Q: The target is a DUF2218 domain-containing protein from Actinopolyspora, possibly just one domain of it: MLTSQAEVATERPQRYLAQLCKHFAHKADSEHDEEKGHVEFDVGRCDMHAEDRTLLLRARAEDREGIERVKQVVGTHLERFGARDELAVQWTDAEGS

The starting binder is an antibody Fv, numbered sequentially along each chain: VH: QVQLLESGAELARPGASVKLSCKASGYNATIAVIQWVRQRPGQGLEWIGAINIRSGSARYSQKFKGKATLTADTSSSTASMQLSSLASEDSAVYYCARNRPDPLYWGQGTSVTVSS VL: DIQMTQSPSSLSASLGGKVTITCKANQDINNDLAWYQHKPGKGPRLLIYYADKLESGISSRFSGSGSGRDYSFSISNLEPEDAATYYCLQDFVEPLTFGGGTKLEIK

Predicted starting complex, target first:
């Protein structure tokens, strides 16, 4: 199991958490509440937590291709949704430490 | 590799019903959203609807409400589509497809022929 | 509903040449656009996802670009096996909608 994490600074973590989960709900298994959510893709999963001024993302997959695909898809969508807030997603891989 | 195993070709009379199946196999196959799309002869691609195999929750294109009924069996990772009250315009190739984060990955298609 | 206008509906081009196909959405689709190759008797094959990302195992002769409402797809150094019908798909929101398709002939 490969994992990666991103801590995204934002004043609106609950808003972006909901926006991501709602966006993916038509093409993946996704649920959320005000504090946490997830999206289950066929190649892997991303868990999300809204914290004080931070949206925490945790990607998981069984292989390298899957983890990179999850990181790319979730990260790219969040950056585009949050372009006005200049959101940046930087992933830290756990297996590479 | 994710594979979609689709049921075989169907020949039906007007007014009949057919049930098409699509089994998702491979990595992470028991939890998936399955999309359904058709292509009539000489026409483009049309989205029919989608179903979450885990929850059984289905969504439909307005055009296909009442025509298509989507169901799922989580234990076998199989989605099914029943087409009812078949007419000649329902003759088409029907595809199931699976999301891989963003884009669809498609089965080979199932031909349905409604002959007068 | 999002409407996808794909142009042209057909193309004829020479081996080794380059073609470009366009899709225009009637509203912003946030780069949630894919390009597929479709040959008779087979399911559509993914070439490009998220507007400009090349799918694994697909030749770099295929490329995509665009944003917002306007998207393009190109094939360079055309080969005989590129003869097919090509479709764009938006999956930003349901209902999922496709462009009308472009039939490419190699001559």
């Amino acid at each position: 199991m490969l994992t990666s994490q991103a801590e995204v600074a934002t004043e609106r973590p609950q808003r972006y958490l909901a926006q991501l989960c709602k966006h993916f709900a038509h093409k993946a298994d996704s649920e959320h509440d005000e504090e946490k959510g997830h999206v289950e893709f066929d190649v892997g999963r991303c868990d999300m937590h809204a914290e004080d001024r931070t949206l925490l993302l945790r990607a998981r997959a069984e292989d390298r291709e899957g983890i990179e695909r999850v990181k790319q898809v979730v990260g790219t969508h969040l950056e585009r949704f949050g372009a006005r807030d200049e959101l940046a997603v930087q992933w830290t891989d756990a297996e590479g430490s | 590799q994710v594979q979609l195993l689709e049921s075989g070709a169907e020949l039906a009379r007007p007014g009949a019903s057919v049930k098409l199946s699509c089994k998702a196999s491979g990595y992470n196959a028991t939890i998936a959203v399955i999309q359904w799309v058709r292509q009539r002869p000489g026409q483009g691609l049309e989205w029919i609807g989608a179903i979450n195999i885990r929850s059984g929750s289905a969504r439909y294109s307005q055009k296909f409400k009442g025509k298509a009924t989507l169901t799922a069996d989580t234990s076998s990772s199989t989605a099914s589509m029943q087409l009812s009250s078949l007419a000649s315009e329902d003759s088409a190739v029907y595809y199931c497809a699976r999301n891989r984060p963003d884009p669809l990955y498609w089965g080979q298609g199932t031909s349905v022929t409604v002959s007068s | 509903d999002i409407q996808m206008t794909q142009s042209p509906s057909s193309l004829s081009a020479s081996l080794g040449g380059k073609v470009t196909i366009t899709c225009k959405a009637n509203q912003d689709i946030n780069n949630d656009l894919a390009w597929y190759q479709h040959k008779p008797g087979k399911g559509p094959r993914l070439l490009i996802y998220y507007a400009d990302k090349l799918e694994s195992g697909i030749s770099s002769r295929f490329s995509g670009s665009g944003s917002g409402r306007d998207y393009s797809f190109s094939i360079s150094n055309l080969e005989p096996e590129d003869a097919a019908t090509y479709y764009c798909l938006q999956d930003f929101v349901e209902p999922l909608t496709f462009g009308g398709g472009t039939k490419l002939e190699i001559k």

Where does it sit?

A: On the target's helical residues around His23 and from Glu65 to Phe81, and on loops and strands spanning His26 to Asp29 and Glu40 to Val43. All structures here are modeled, and every verdict on binding is a prediction from a computed score, not a measurement.

Q: The first round puts tryptophan in place of VH Gln35 and tyrosine in place of VH Asn99. What happens?

A: The prediction is about level, so the start remains the running best. Trp35 turns a marginal contact into a hydrogen bond with the target's His26 backbone, while VH Arg59 loses its bond there. Tyr99 rests against target Lys27, as asparagine does.

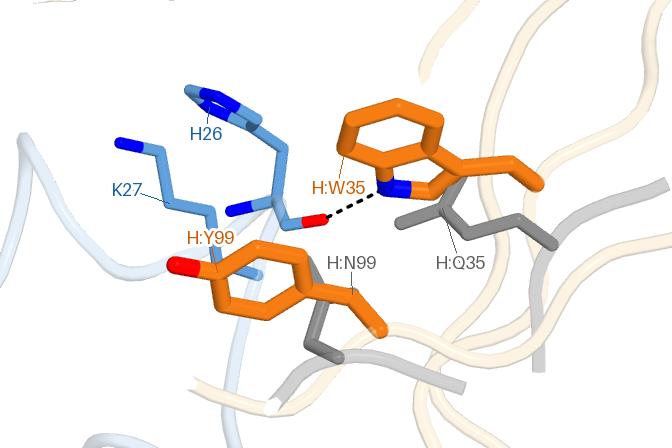
VH Trp35 and Tyr99 near target His26 and Lys27, with old side chains gray, new ones orange and target residues blue. These views use one predicted model apiece and draw its polar contacts as dashes; only those that persist from model to model count as bonds in the text.

Q: What about histidine in place of VH Arg100, in CDR-H3?

A: It comes out far ahead in the prediction and becomes the running best. Arginine forms a salt bridge with target Glu65 but lies near the positive Arg69. Histidine hydrogen-bonds to Asp42 and, through its backbone, to Arg69, while VH Tyr27 picks up Glu65. Relief of charge repulsion probably contributes.

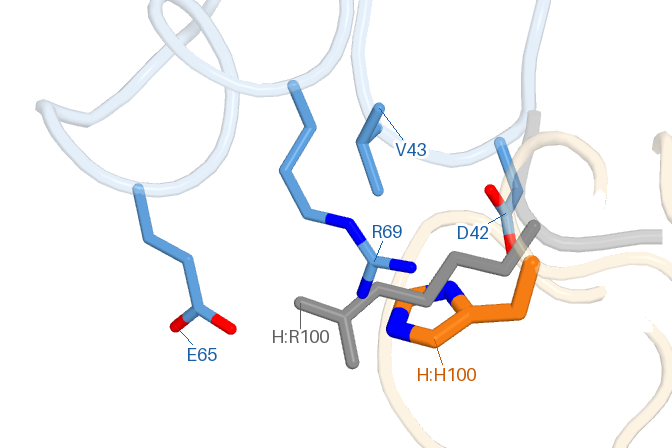
Histidine in place of VH Arg100, with target Asp42, Val43, Glu65 and Arg69.

Q: And leucine in place of VH Tyr27, with tyrosine in place of VH Arg98?

A: The pair is far inferior by the score. Tyr27 hydrogen-bonds to target Asp63 and Glu65, whereas leucine has no hydroxyl and keeps no lasting contact. Tyr98 only grazes Asp42, giving up arginine's salt bridge. Either loss could matter.

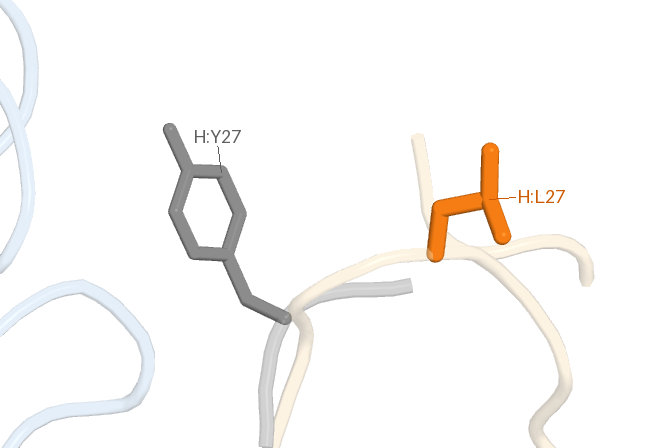
Leucine in place of VH Tyr27, with the old binder overlaid on the new pose and no target residue near enough to draw.

Q: How does arginine in place of VL Tyr49 fare, with proline in place of VL Lys53?

A: This is expected to hurt badly. Framework position 49 still hydrogen-bonds to target Gln72, and position 53 has no stable contact before or after, so the contacts leave the drop unexplained.

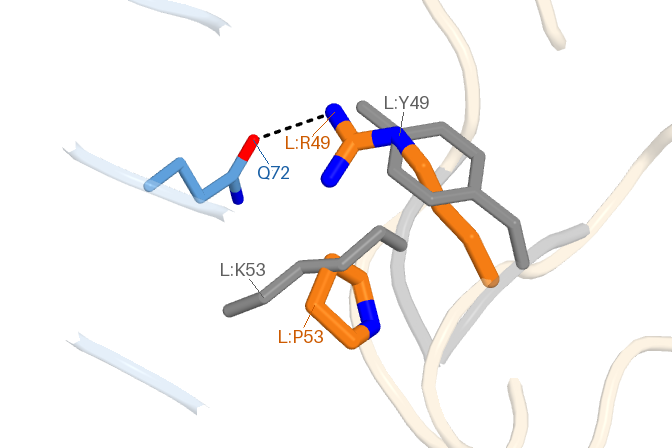
VL Arg49 and Pro53, with target Gln72.

Q: Leucine in place of VH Asn99?

A: The design falls far behind in the prediction. Asparagine's contact with target Lys27 disappears, and neighboring VH His100 loses its hydrogen bond to Asp42, suggesting that leucine unsettles CDR-H3.

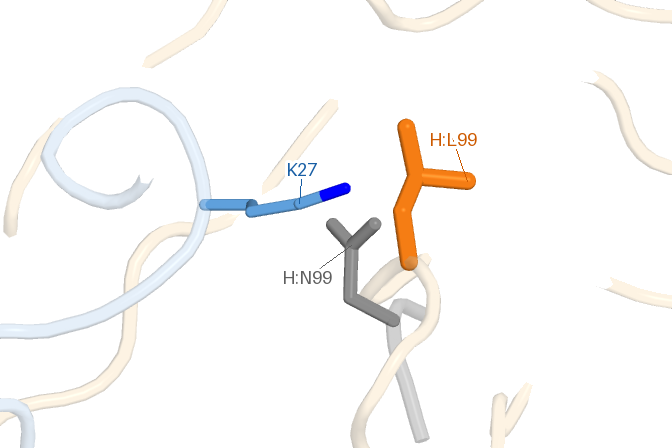
Leucine in place of VH Asn99, with target Lys27.

Q: What does tyrosine in place of VH Asp102 do?

A: By the score, it is much inferior. Aspartate touches target Val73 and forms a salt bridge with Lys27. Tyrosine lies against Val73 and His77 but leaves the lysine. Lost charge or added bulk may be responsible.

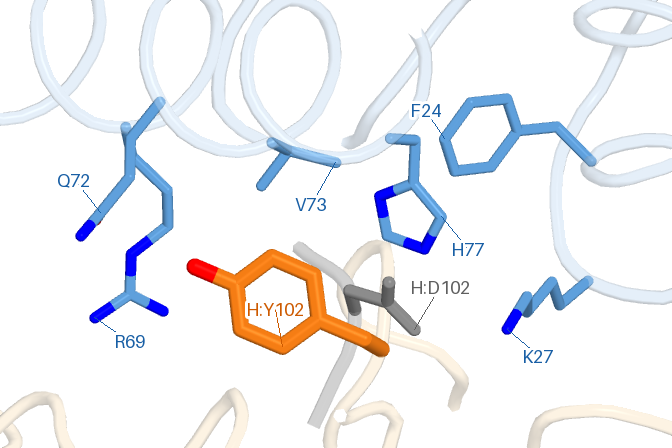
Tyrosine in place of VH Asp102, with target residues including Lys27, Val73 and His77.

Q: And aspartate in place of VH Pro101?

A: It comes out far behind, and the prediction cannot place the residue reliably. Proline nestles among target Phe41, Val43, Arg69 and Val73, a largely hydrophobic patch that probably suits a nonpolar ring better than a carboxylate.

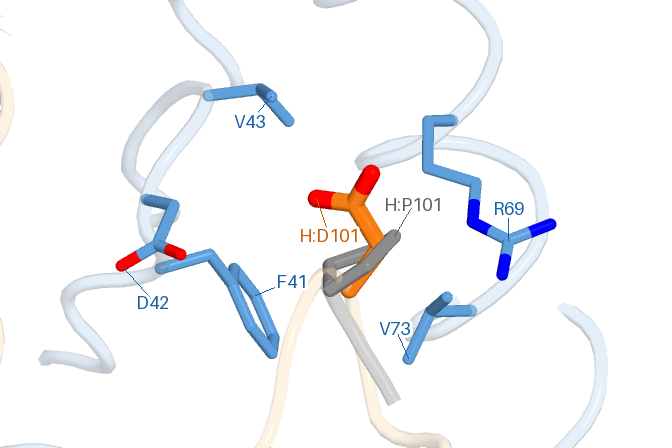
Aspartate in place of VH Pro101, with target Phe41, Asp42, Val43, Arg69 and Val73.

Q: What follows from proline in place of VL Tyr49?

A: It is expected to hurt greatly. The hydrogen bond to target Gln72 goes, with nothing replacing it. Since the arginine variant keeps that bond and also suffers, tyrosine's shape may matter too, though that round has another mutation.

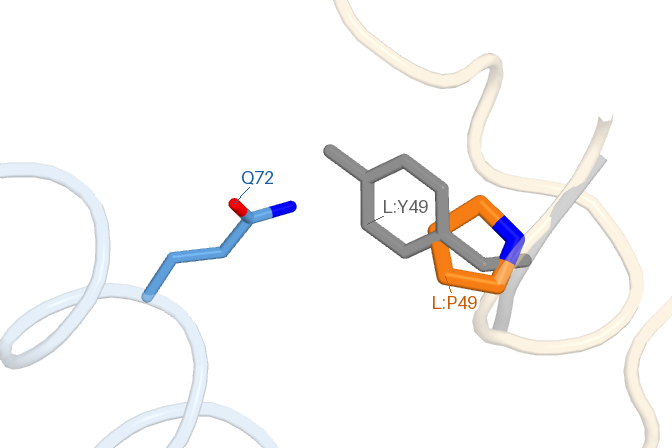
Proline in place of VL Tyr49, with target Gln72.

Q: How about phenylalanine in place of VH Asn52, with tyrosine in place of VL Phe92?

A: Together they come out ahead in the prediction, and both join the running best. Asn52 only brushes target Ala28 and Asp29, while phenylalanine lies against His26 and Ala28. Tyr92 keeps the contact with target His23 and adds a backbone hydrogen bond. Fuller coverage may help, but the credit cannot be divided.

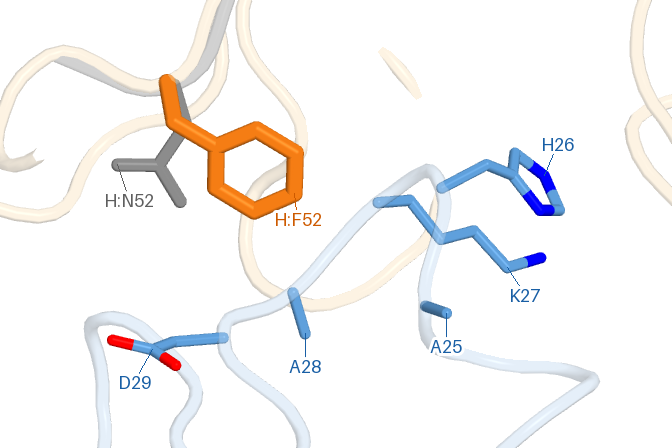
Phenylalanine in place of VH Asn52, with target Ala25 through Asp29.

Q: Leucine in place of VH Val33, in CDR-H1?

A: That ranks far inferior by the score. Both side chains touch target Lys27, but VL Asp32 loses its close contact with His77, and VL Tyr50 with Gln72. The longer side chain may shift the fit.

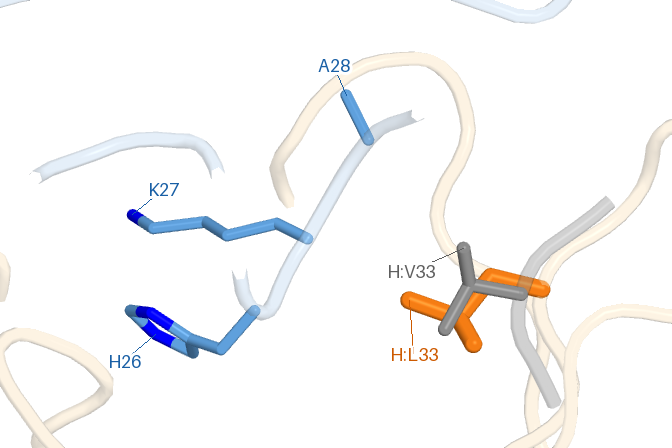
Leucine in place of VH Val33, with target His26, Lys27 and Ala28.

Q: What comes of aspartate in place of VL Asn31?

A: The score is essentially unchanged, so asparagine stays. Both touch target Arg80, and aspartate adds a salt bridge, perhaps offset by the cost of shedding water from the charges.

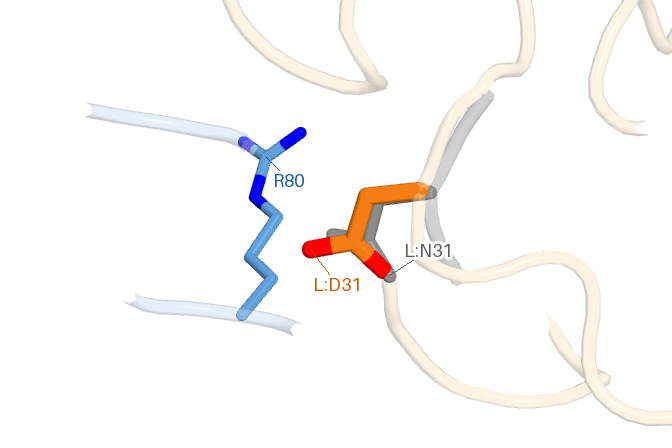
Aspartate in place of VL Asn31, with target Arg80.

Q: And isoleucine in place of VH Asn28?

A: This one comes out behind in the prediction. Asparagine sits against target Asp42, isoleucine makes no sustained contact, and nearby VH Tyr27 and Ile31 also lose contacts. A polar residue seems better suited to this acidic stretch.

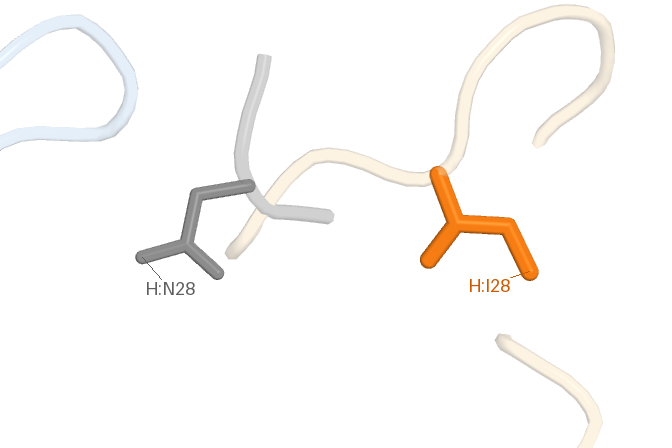
Isoleucine in place of VH Asn28, with the old binder overlaid on the new pose and no target residue near enough to draw.

Q: How does glutamine in place of VH Val33 do?

A: It is expected to hurt considerably. Glutamine trades valine's contact with target Lys27 for a hydrogen bond to the His26 backbone, and the same VL contacts go as with leucine. Both replacements are longer than valine, which suggests limited room.

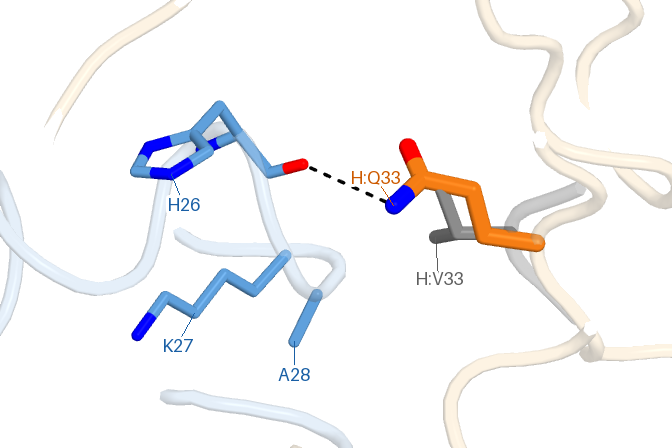
Glutamine in place of VH Val33, with target His26, Lys27 and Ala28.

Q: Leucine in place of VH Ile31?

A: The prediction hardly moves, and isoleucine stays. These similarly sized side chains both rest against target Glu40 and Asp42, so the branching seems unimportant.

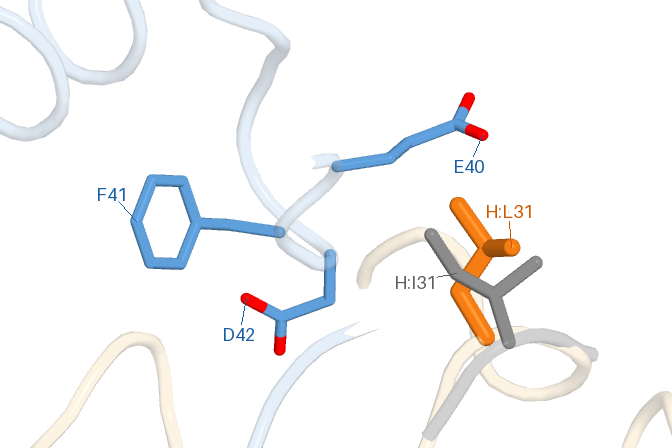
Leucine in place of VH Ile31, with target Glu40, Phe41 and Asp42.

Q: What about glutamate in place of VH Pro101?

A: The score rates it far inferior. Glutamate gains a salt bridge with target Arg69 and a backbone hydrogen bond to Asp42, but drops proline's contact with Phe41. With both acids faring poorly, proline's nonpolar surface or rigidity probably matters more.

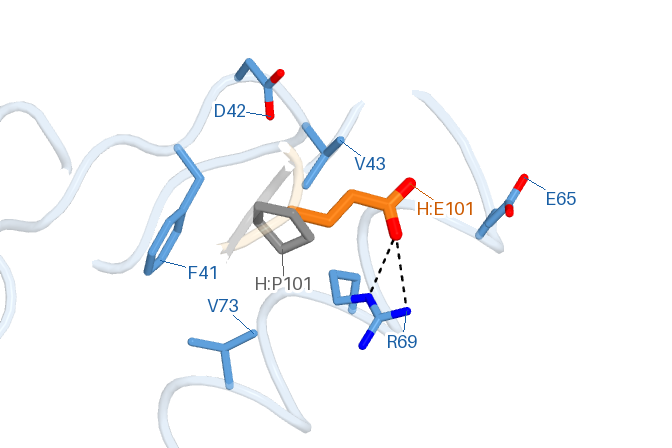
Glutamate in place of VH Pro101, with target residues including Phe41, Asp42 and Arg69.

Q: And leucine in place of VH Pro103?

A: It is expected to help, and it enters the running best. Proline just skims target Arg69 and leucine has no persistent contact, so the effect looks indirect, perhaps through the shape of CDR-H3. VL Asp32 gains a salt bridge with Arg80 and VL Tyr50 shifts from Gln72 to Thr76, although VH Asp102 loses its salt bridge with Lys27.

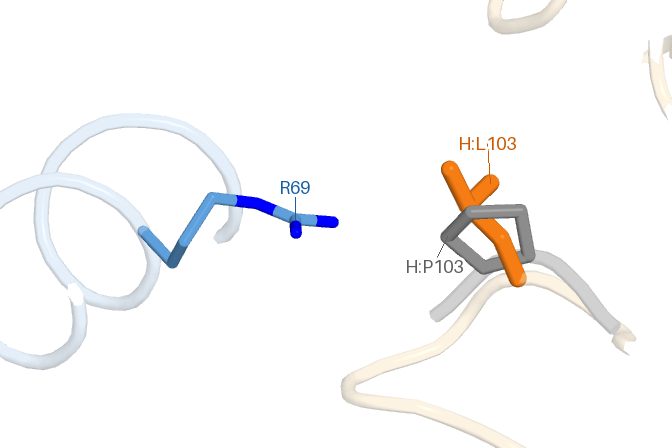
Leucine in place of VH Pro103, with target Arg69.

Q: What happens with aspartate in place of VH Asn99?

A: The prediction puts it far behind. Asparagine leans on target Lys27, whereas aspartate only skirts Lys27 and Asp42, and VH Pro101 and Asp102 lose contacts. The new charge may disturb the loop or repel Asp42.

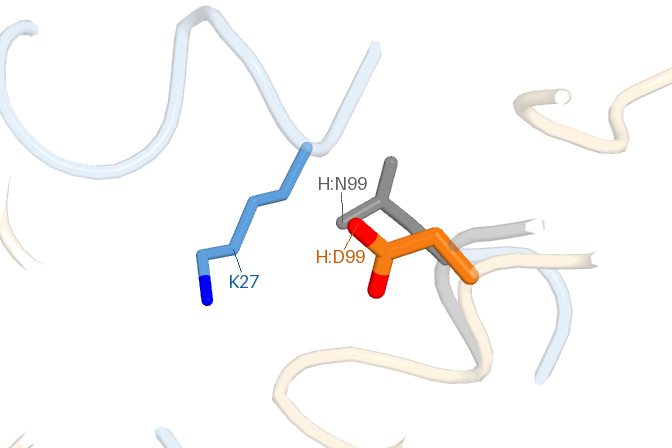
Aspartate in place of VH Asn99, with target Lys27.

Q: Which design is best overall?

A: The one carrying VH Phe52, His100 and Leu103 with VL Tyr92. It is far superior to the start by the score, and its interface is modeled with confidence.

Its sequence: VH: QVQLLESGAELARPGASVKLSCKASGYNATIAVIQWVRQRPGQGLEWIGAIFIRSGSARYSQKFKGKATLTADTSSSTASMQLSSLASEDSAVYYCARNHPDLLYWGQGTSVTVSS VL: DIQMTQSPSSLSASLGGKVTITCKANQDINNDLAWYQHKPGKGPRLLIYYADKLESGISSRFSGSGSGRDYSFSISNLEPEDAATYYCLQDYVEPLTFGGGTKLEIK

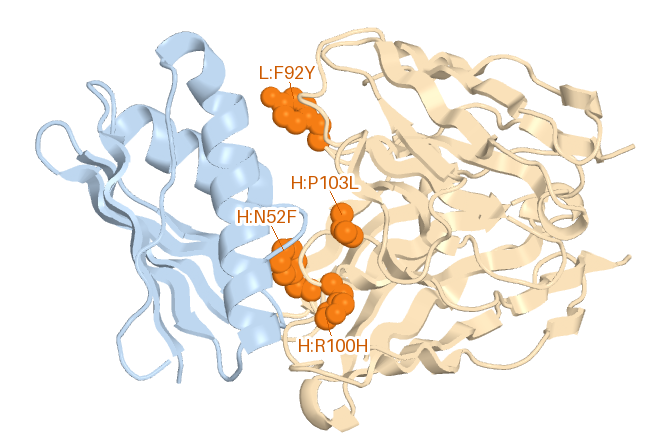
The final complex, with the target pale blue, the binder pale orange and side chains that differ from the start as orange spheres.

Q: What does this target want from a binder?

A: In CDR-H3, the predictions favor histidine over arginine at VH 100, facing target Asp42 near Arg69. They favor proline at VH 101 against Phe41 and Val43, asparagine and aspartate at VH 99 and 102 beside Lys27, and leucine behind them at VH 103.

Around the target's acidic Asp42 and Glu65, they favor the hydrogen bonds and charge of VH Tyr27, Asn28 and Arg98, though Tyr27 and Arg98 are only tested together. Compact VH Val33 suits Lys27, and VL Tyr49 suits Gln72. The aromatic pair VH Phe52 and VL Tyr92 covers Ala28 and His23, while VH 31 and VL 31 tolerate the conservative swaps tried.

They disfavor acids at VH 99 and 101, leucine at VH 99, isoleucine at VH 28, tyrosine at VH 102, longer side chains at VH 33 and proline at VL 49. An extra salt bridge or hydrogen bond does not by itself ensure better predicted binding.